# Replacing side chains in a minibinder against a Nostoc ATP-binding protein

This site mixes greasy helix surfaces with charged side chains and loops whose backbone can form hydrogen bonds. A binder must cover nonpolar surface while compensating any polar group that it strips of water. The target is an ATP-binding protein from an unclassified Nostoc, possibly a single domain of it, and the binder is a helical protein of 75 residues. Every complex here is a computed model, and every outcome is a prediction rather than a measurement.

Target sequence: MVVHDYLSYSLSEINSALKRSGRLDWKIPIFPPDESERTDLFKHYLAKIDFAQIINFEILADKSSRFTSSDIELVCREVRNAILLEEISSSLTTSDIITYINNLQDGGLTLNEEQVKEFLEECKRLTVKNPKLETLKLEWGLA

Starting binder: SNLYEEYFLAYLALFLIAYLELKEYGDPEEVEFYEEIGEIIKSMDPERVSSKQLRFIAAAIQWAKEVVKEKKREQ

Folding the sequences together gives this model.
């Protein structure tokens, strides 16, 4: 089973699942990686490509703010595919990869700010609707 | 509050909802494991939680969902 499959679900589907109180069929947005983690993800997914020039992975991470792990994997897969189809030569630069990052941003990220806000608000409503959660919070010494 | 804290509170709600289902369907060892994760979460500072800590909570929730899903399939 692949955790990333759940990241492709729209936030409206997540909200619908949350409204079915007490069920575990909902999908949750996974908190996105920070800049250091994105650097490591680009290094990981591009590791097998023998670039003719040095790639600055920190710049790729800087340009991919709010990307999920799945977004980064997709960008890197599109880079690999473009090389295989001879659309980009082995002389690919950091700037060329940034073009793929920008194209994904223009096409819309998996999670946008409004959808995240709706998810967070719905979770607050679930807390109010389920008095057992307040009891459990006290028993566990949680906020 | 900042976005990290908002995610923490949301994930905590889902963590506890999953706990209720896990208590109903899970084996005692699975419930105990989840409770041990809960002790780790208790040590987190909601105002200073990291992205790794947030994903840790999300992973625990996904694990519990999978356990419950598998138990329901056996019925």
């Amino acid at each position: 089973m692949v955790v990333h499959d759940y990241l492709s679900y729209s936030l409206s589907e997540i909200n619908s699942a949350l409204k079915r109180s007490g069920r575990l069929d909902w999908k949750i947005p996974i908190f996105p990686p920070d800049e250091s983690e994105r650097t490591d993800l680009f290094k990981h997914y591009l590791a097998k490509i023998d670039f003719a020039q040095i790639i600055n992975f920190e710049i790729l991470a800087d340009k991919s703010s709010r990307f999920t792990s799945s977004d980064i994997e997709l960008v890197c897969r599109e880079v690999r595919n473009a090389i295989l189809l001879e659309e980009i030569s082995s002389s690919l630069t950091t700037s060329d990869i940034i073009t793929y990052i920008n194209n994904l941003q223009d096409g819309g990220l998996t999670l946008n700010e409004e959808q995240v806000k709706e998810f967070l608000e719905e979770c607050k409503r679930l807390t109010v609707k389920n008095p057992k959660l307040e009891t459990l919070k006290l028993e566990w010494g949680l906020a | 509050s900042n976005l990290y804290e908002e995610y923490f509170l949301a994930y905590l709600a889902l963590f506890l909802i999953a706990y209720l289902e896990l208590k109903e369907y899970g084996d005692p060892e699975e419930v105990e494991f989840y409770e041990e994760i809960g002790e780790i979460i208790k040590s987190m500072d909601p105002e200073r939680v990291s992205s790794k800590q947030l994903r840790f909570i999300a992973a625990a929730i996904q694990w519990a969902k999978e356990v419950v899903k598998e138990k329901k399939r056996e019925q």

Each design alters the parent, meaning the best binder so far.

## Design 1: tyrosine 7 to leucine

Binder Tyr7, in the first helix, packs against target Phe31, Val116 and Phe119. Is leucine predicted to be favourable or unfavourable for binding?

Result: Strongly unfavourable. No reliable pose emerges. Leucine is hydrophobic but probably too short to bridge the target's loop and helix as the ring does.

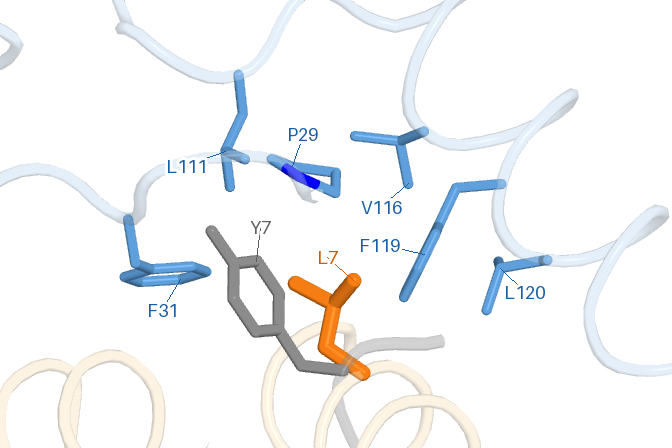
Tyrosine 7 to leucine near target Phe31, Val116 and Phe119, with the old side chain gray, the new one orange and target residues blue. The close-ups each come from a single predicted structure, whose polar contacts are dashed; the text goes by what most predictions agree on, which may be fewer bonds.

## Design 2: tyrosine 4 to phenylalanine

Binder Tyr4, early in the first helix, rests on target Phe31. Does phenylalanine improve predicted binding?

Result: No, it makes it worse. The model finds no dependable pose. Only a hydroxyl is removed, and the contacts do not explain the loss.

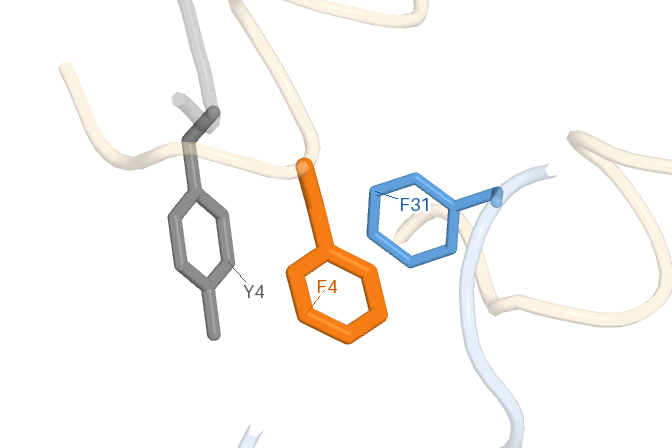
Tyrosine 4 to phenylalanine beside target Phe31.

## Design 3: lysine 52 to glycine

Binder Lys52, in the third helix, lies against target Glu37. Could glycine strengthen binding?

Result: No, it is predicted to weaken it. Gly52 hardly reaches Glu37. Removing a positive charge near that acid may hurt, and glycine also tends to destabilize helices.

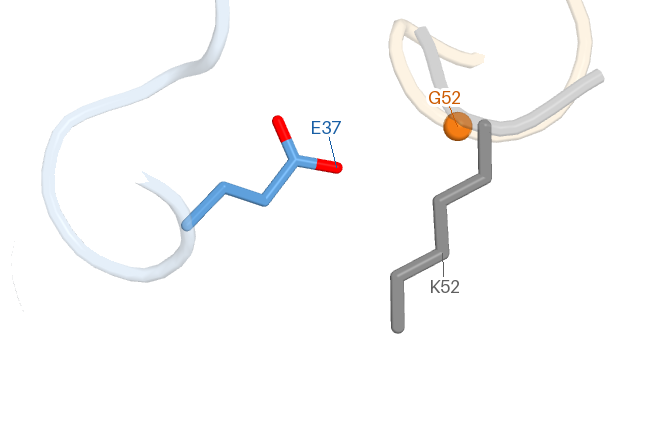
Lysine 52 to glycine beside target Glu37.

## Design 4: tyrosine 11 to tryptophan

Binder Tyr11, in the first helix, packs on target Ile28 and Phe119 and hydrogen-bonds to the backbone of Pro29 and Phe31. Does tryptophan give better affinity than the parent has?

Result: No, predicted affinity is far poorer. No convincing pose is found. The bulkier ring probably cannot reproduce the tyrosine hydroxyl's bonds to the loop.

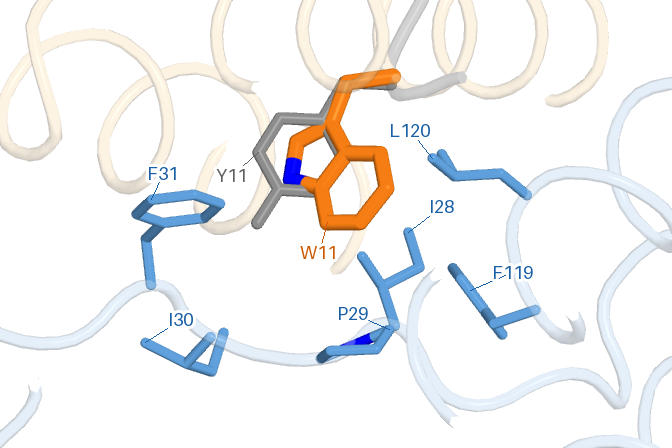
Tyrosine 11 to tryptophan near target Ile28, Pro29, Phe31 and Phe119.

## Design 5: tyrosine 4 to isoleucine

The parent's Tyr4 touches target Phe31. Is isoleucine expected to be favourable or unfavourable here?

Result: Neither; it looks neutral. Ile4 still packs on Phe31, so this contact apparently needs no aromatic ring. The parent stays.

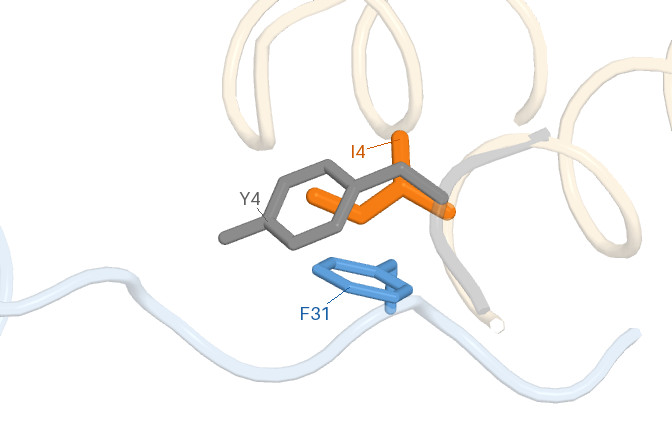
Tyrosine 4 to isoleucine beside target Phe31.

## Design 6: tyrosine 4 to lysine, alanine 13 to threonine, lysine 42 to valine

In the binder's first helix, Tyr4 touches target Phe31, and Ala13 grazes target Cys123, Thr127 and Leu133. Binder Lys42, in the second helix, packs on target Trp140 and Leu142 and hydrogen-bonds to the Trp140 backbone. Do these replacements improve binding?

Result: Yes, in the prediction, and this becomes the parent. Lys4 keeps the Phe31 contact, Thr13 gains a hydrogen bond to target Thr127, and Val42 keeps the packing but loses the backbone bond. The new bond may help, but no single replacement can be credited.

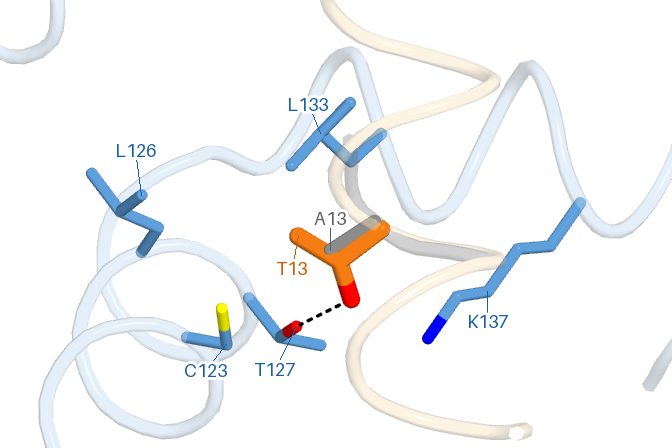
Alanine 13 to threonine near target Cys123, Thr127 and Leu133.

## Design 7: threonine 13 to aspartate

Binder Thr13 hydrogen-bonds to target Thr127. Could aspartate boost binding?

Result: No, the model predicts a decline. Asp13 keeps that bond, packs on target Leu133 and forms a salt bridge with target Lys137. Partly burying a charge may cost more than the bridge repays.

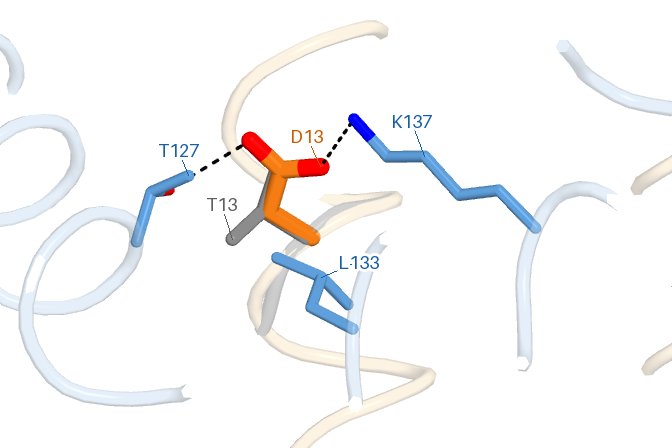
Threonine 13 to aspartate near target Thr127, Leu133 and Lys137, with the old binder laid onto the new pose.

## Design 8: lysine 65 to methionine

Binder Lys65, in the third helix, packs on target Trp26 and hydrogen-bonds to its backbone. Does methionine give better affinity than the parent has?

Result: Yes, predicted affinity is better, and the replacement is kept. Met65 has no persistent target contact in this model, so contacts do not explain the gain. An uncharged chain may simply sit more easily near hydrophobic surface.

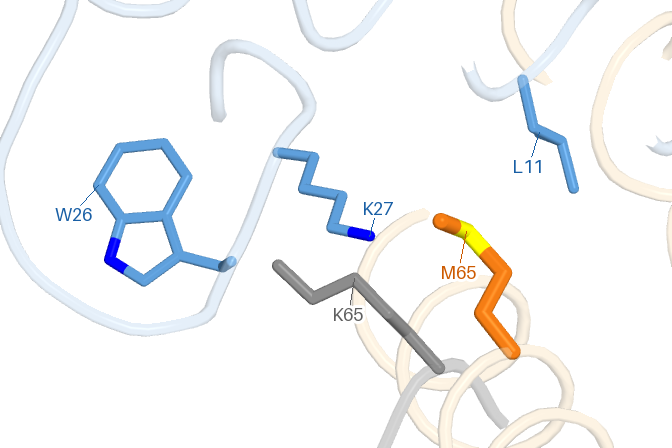
Lysine 65 to methionine near target Leu11, Trp26 and Lys27.

## Design 9: leucine 14 to phenylalanine

Binder Leu14, in the first helix, sits against target Ile28, Phe119 and Cys123. Is phenylalanine favourable or unfavourable for binding?

Result: Strongly unfavourable in the prediction. Phe14 adds target Trp26 and Leu126 to those contacts, but the binder shifts and its Thr13 loses the bond to target Thr127. The ring probably overfills the space.

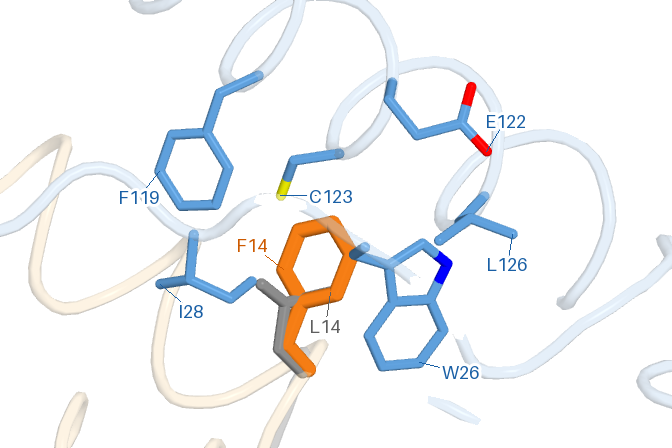
Leucine 14 to phenylalanine near target Trp26, Ile28, Phe119 and Cys123, with the old binder laid onto the new pose.

## Design 10: alanine 10 to isoleucine, tyrosine 34 to asparagine, arginine 55 to asparagine

Binder Ala10, in the first helix, packs on target Phe119 and Cys123, while binder Tyr34, in the second, has no lasting target contact. Binder Arg55, in the third, touches target Ile30, hydrogen-bonds to the backbone of Phe31 and Pro32, and forms a salt bridge with Glu37. Do these replacements improve binding?

Result: No, predicted binding is far worse. No reliable pose remains. Isoleucine may crowd the target helix, and asparagine lacks arginine's reach and charge, but the effects cannot be separated.

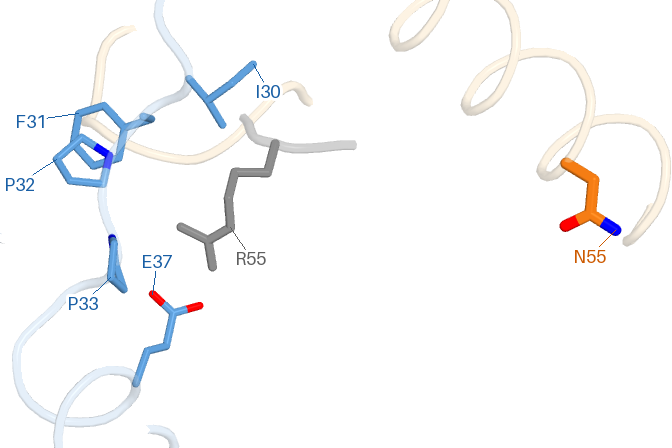
Arginine 55 to asparagine near target Phe31, Pro32 and Glu37, with the variant laid onto the earlier design's pose.

## Design 11: tyrosine 11 to tryptophan

In the present parent, Tyr11 bonds to the backbone of target Pro29 and Phe31 and packs on Phe119. Could tryptophan strengthen binding in this setting?

Result: No, a large drop is predicted. Again the pose is uncertain, suggesting that the difficulty is local to this position.

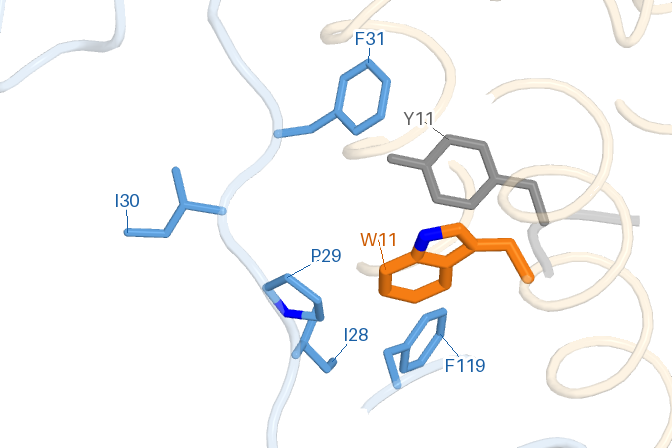
Tyrosine 11 to tryptophan near target Pro29, Phe31 and Phe119.

## Design 12: tyrosine 11 to methionine

Binder Tyr11 links the target's loop backbone to its Phe119. Does flexible methionine give better affinity than the parent has?

Result: No, computed affinity is far poorer. Met11 packs on target Ile28 and Phe119 but makes neither backbone bond, although binder Tyr7 picks up one to target Pro29. Methionine and tryptophan both lack the hydroxyl, which points to its importance.

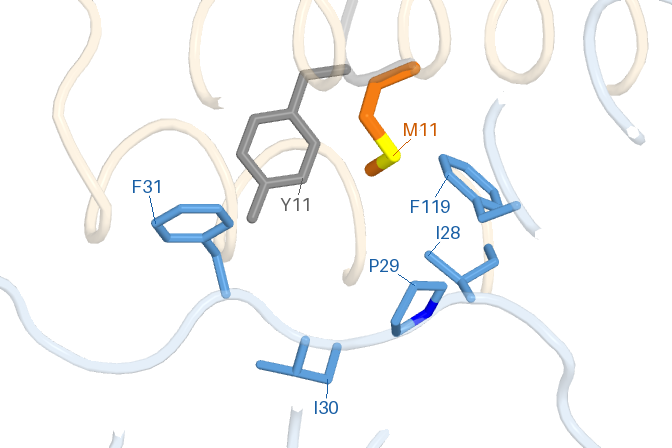
Tyrosine 11 to methionine near target Ile28, Pro29, Phe31 and Phe119.

## Design 13: glutamine 62 to leucine

Binder Gln62, in the third helix, touches target Ile28. Is leucine predicted to be favourable or unfavourable?

Result: Neither; it looks neutral. Leu62 packs on target Tyr9 instead, and binder Glu21 and Glu66 gain hydrogen bonds to target Asn15 and Tyr9, respectively. These contacts bring no evident benefit, and the parent stays.

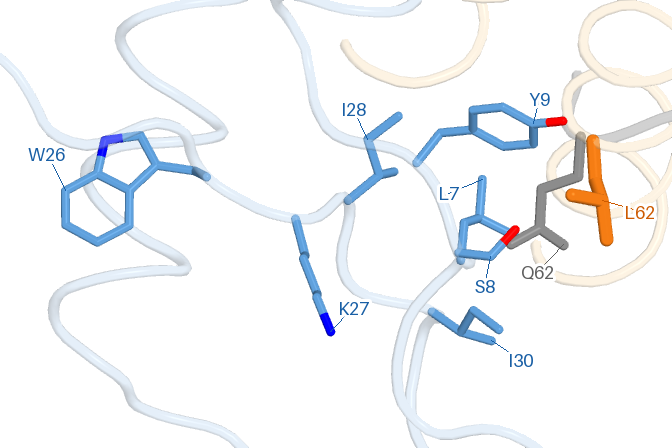
Glutamine 62 to leucine near target Tyr9 and Ile28.

## Design 14: alanine 58 to tryptophan

Binder Ala58, in the third helix, only brushes target Ile28 and Ile30. Does tryptophan improve binding?

Result: No, the prediction is roughly neutral. Trp58 packs on target His4, Tyr6, Leu7 and Ile30 and hydrogen-bonds to the Ile28 backbone. There is room for the ring, but ordering the nearby target segment may offset the gain. It is not kept.

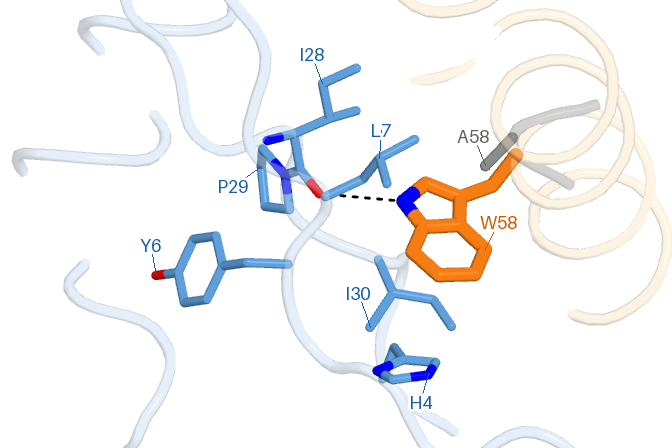
Alanine 58 to tryptophan near target His4, Tyr6, Leu7, Ile28 and Ile30.

## Design 15: glutamine 62 to phenylalanine

The parent's Gln62 rests on target Ile28. Could phenylalanine boost binding?

Result: No, predicted binding stays level, and glutamine remains. Phe62 packs on target Leu7, Tyr9 and Ile28. As with leucine, added hydrophobic surface seems tolerated here without being rewarded.

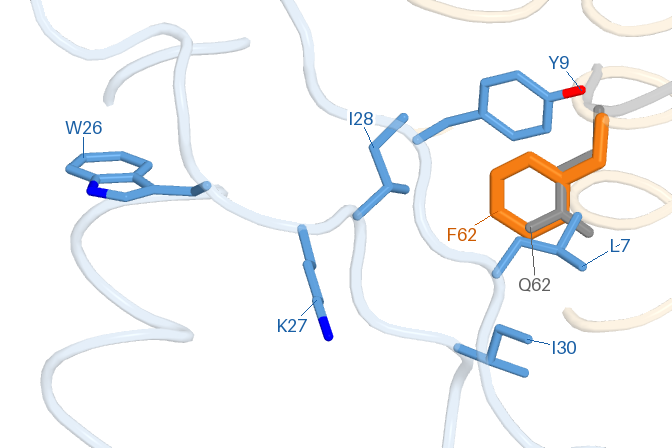
Glutamine 62 to phenylalanine near target Leu7, Tyr9 and Ile28.

## Design 16: threonine 13 to tyrosine, glutamate 24 to glutamine, valine 42 to methionine

Binder Thr13 packs on and hydrogen-bonds to target Thr127. Binder Glu24, in the first helix, has no regular target partner, and binder Val42 touches target Trp140 and Leu142. Do these replacements give better affinity than the parent has?

Result: No, predicted affinity is far poorer. The binder shifts and Tyr13 barely meets Thr127, while Gln24 stays free and Met42 keeps both contacts. Tyrosine's bulk is a plausible cause, though it is not tested alone.

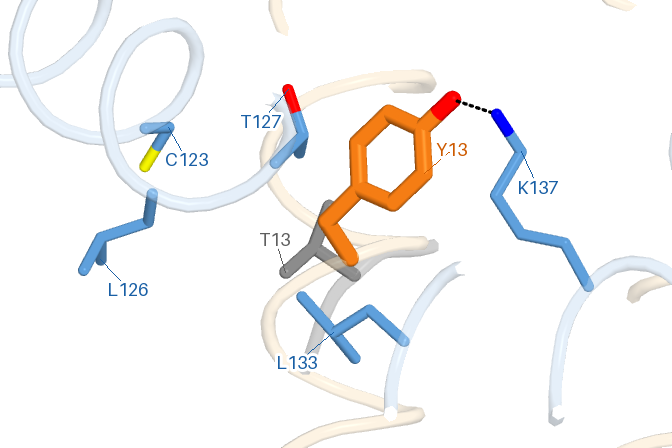
Threonine 13 to tyrosine near target Thr127, Leu133 and Lys137.

## Design 17: valine 42 to lysine

Binder Val42 packs on target Trp140 and Leu142. Is restoring the original lysine favourable or unfavourable for binding?

Result: Favourable in the prediction, and this becomes the parent. Lys42 packs on Trp140 alone. Elsewhere, binder Tyr7 gains target Pro29, binder Ile17 gains target Asn15, and binder Gln62 bonds to the backbone of target Ser8. Lysine may suit this edge by covering the ring while keeping its charge in water. The gain in design 6 therefore probably came from its other replacements.

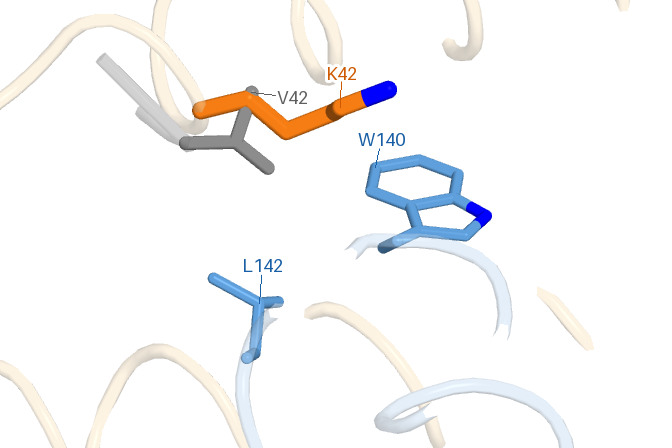
Valine 42 to lysine near target Trp140 and Leu142.

## Design 18: glutamate 66 to phenylalanine

Binder Glu66, in the third helix, packs on target Tyr9. Does phenylalanine improve predicted binding?

Result: No, it makes it worse. Phe66 leaves Tyr9 and just grazes target Trp26, and binder contacts with target Ser8, Leu11 and Asn15 disappear. The ring may unsettle the fit of the target's N-terminal region.

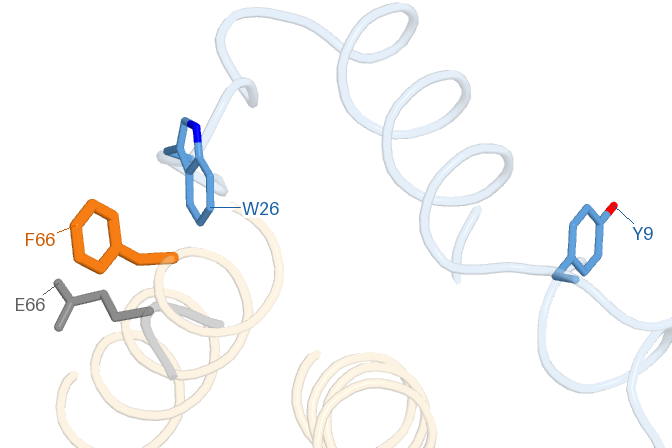
Glutamate 66 to phenylalanine near target Tyr9 and Trp26.

## Design 19: phenylalanine 15 to methionine

Binder Phe15, in the first helix, packs on target Trp140. Could methionine strengthen binding?

Result: No, weaker binding is predicted. Met15 still touches Trp140, but the pose moves and contacts with target Leu11, Asn15 and Leu120 are lost. A rigid ring probably seats the helix better than a flexible chain.

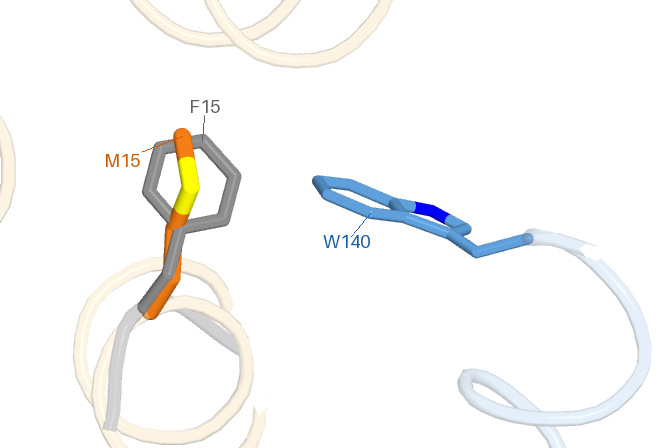
Phenylalanine 15 to methionine beside target Trp140, with the old binder laid onto the new pose.

## The best design

Design 17 is the best overall, with a confidently modelled interface and far better predicted binding than the start. It carries tyrosine 4 to lysine, alanine 13 to threonine and lysine 65 to methionine. In this model, binder Met65 packs on target Tyr9 and Ile14, and binder Thr13 hydrogen-bonds to target Thr127 and Lys137.

Final binder: SNLKEEYFLAYLTLFLIAYLELKEYGDPEEVEFYEEIGEIIKSMDPERVSSKQLRFIAAAIQWAMEVVKEKKREQ

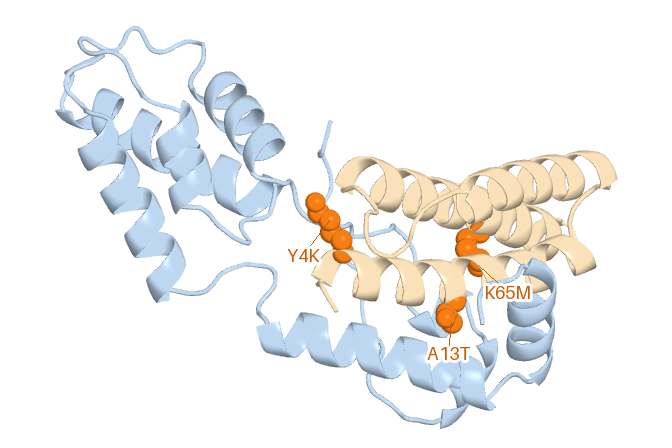
The whole final complex, with the target pale blue, the binder pale orange and side chains that differ from the start as orange spheres.

## What this target wants from a binder

The predictions favor a closely fitted first helix. On the binder, that means tyrosine at 7 against target Phe31 and Val116, tyrosine at 11 bonding to the target's loop backbone, leucine at 14 against target Phe119 and Cys123, and phenylalanine at 15 against target Trp140. Small, neutral, polar threonine suits position 13 beside target Thr127.

Around this core, the models favor binder lysines at 42 and 52, methionine at 65 and glutamate at 66. Binder Ala10 and Arg55 are sensible to keep, although they are only replaced together. Binder positions 58 and 62 accept larger hydrophobic groups without predicted gain, and position 4 accepts some nonaromatic ones.

The predictions argue against losing the hydroxyl at binder position 11, giving up the rings at 7 and 15, placing an acid at 13, or adding a ring at 14 or 66. Extra contacts alone do not signal stronger predicted binding, especially when the binder must shift to make them.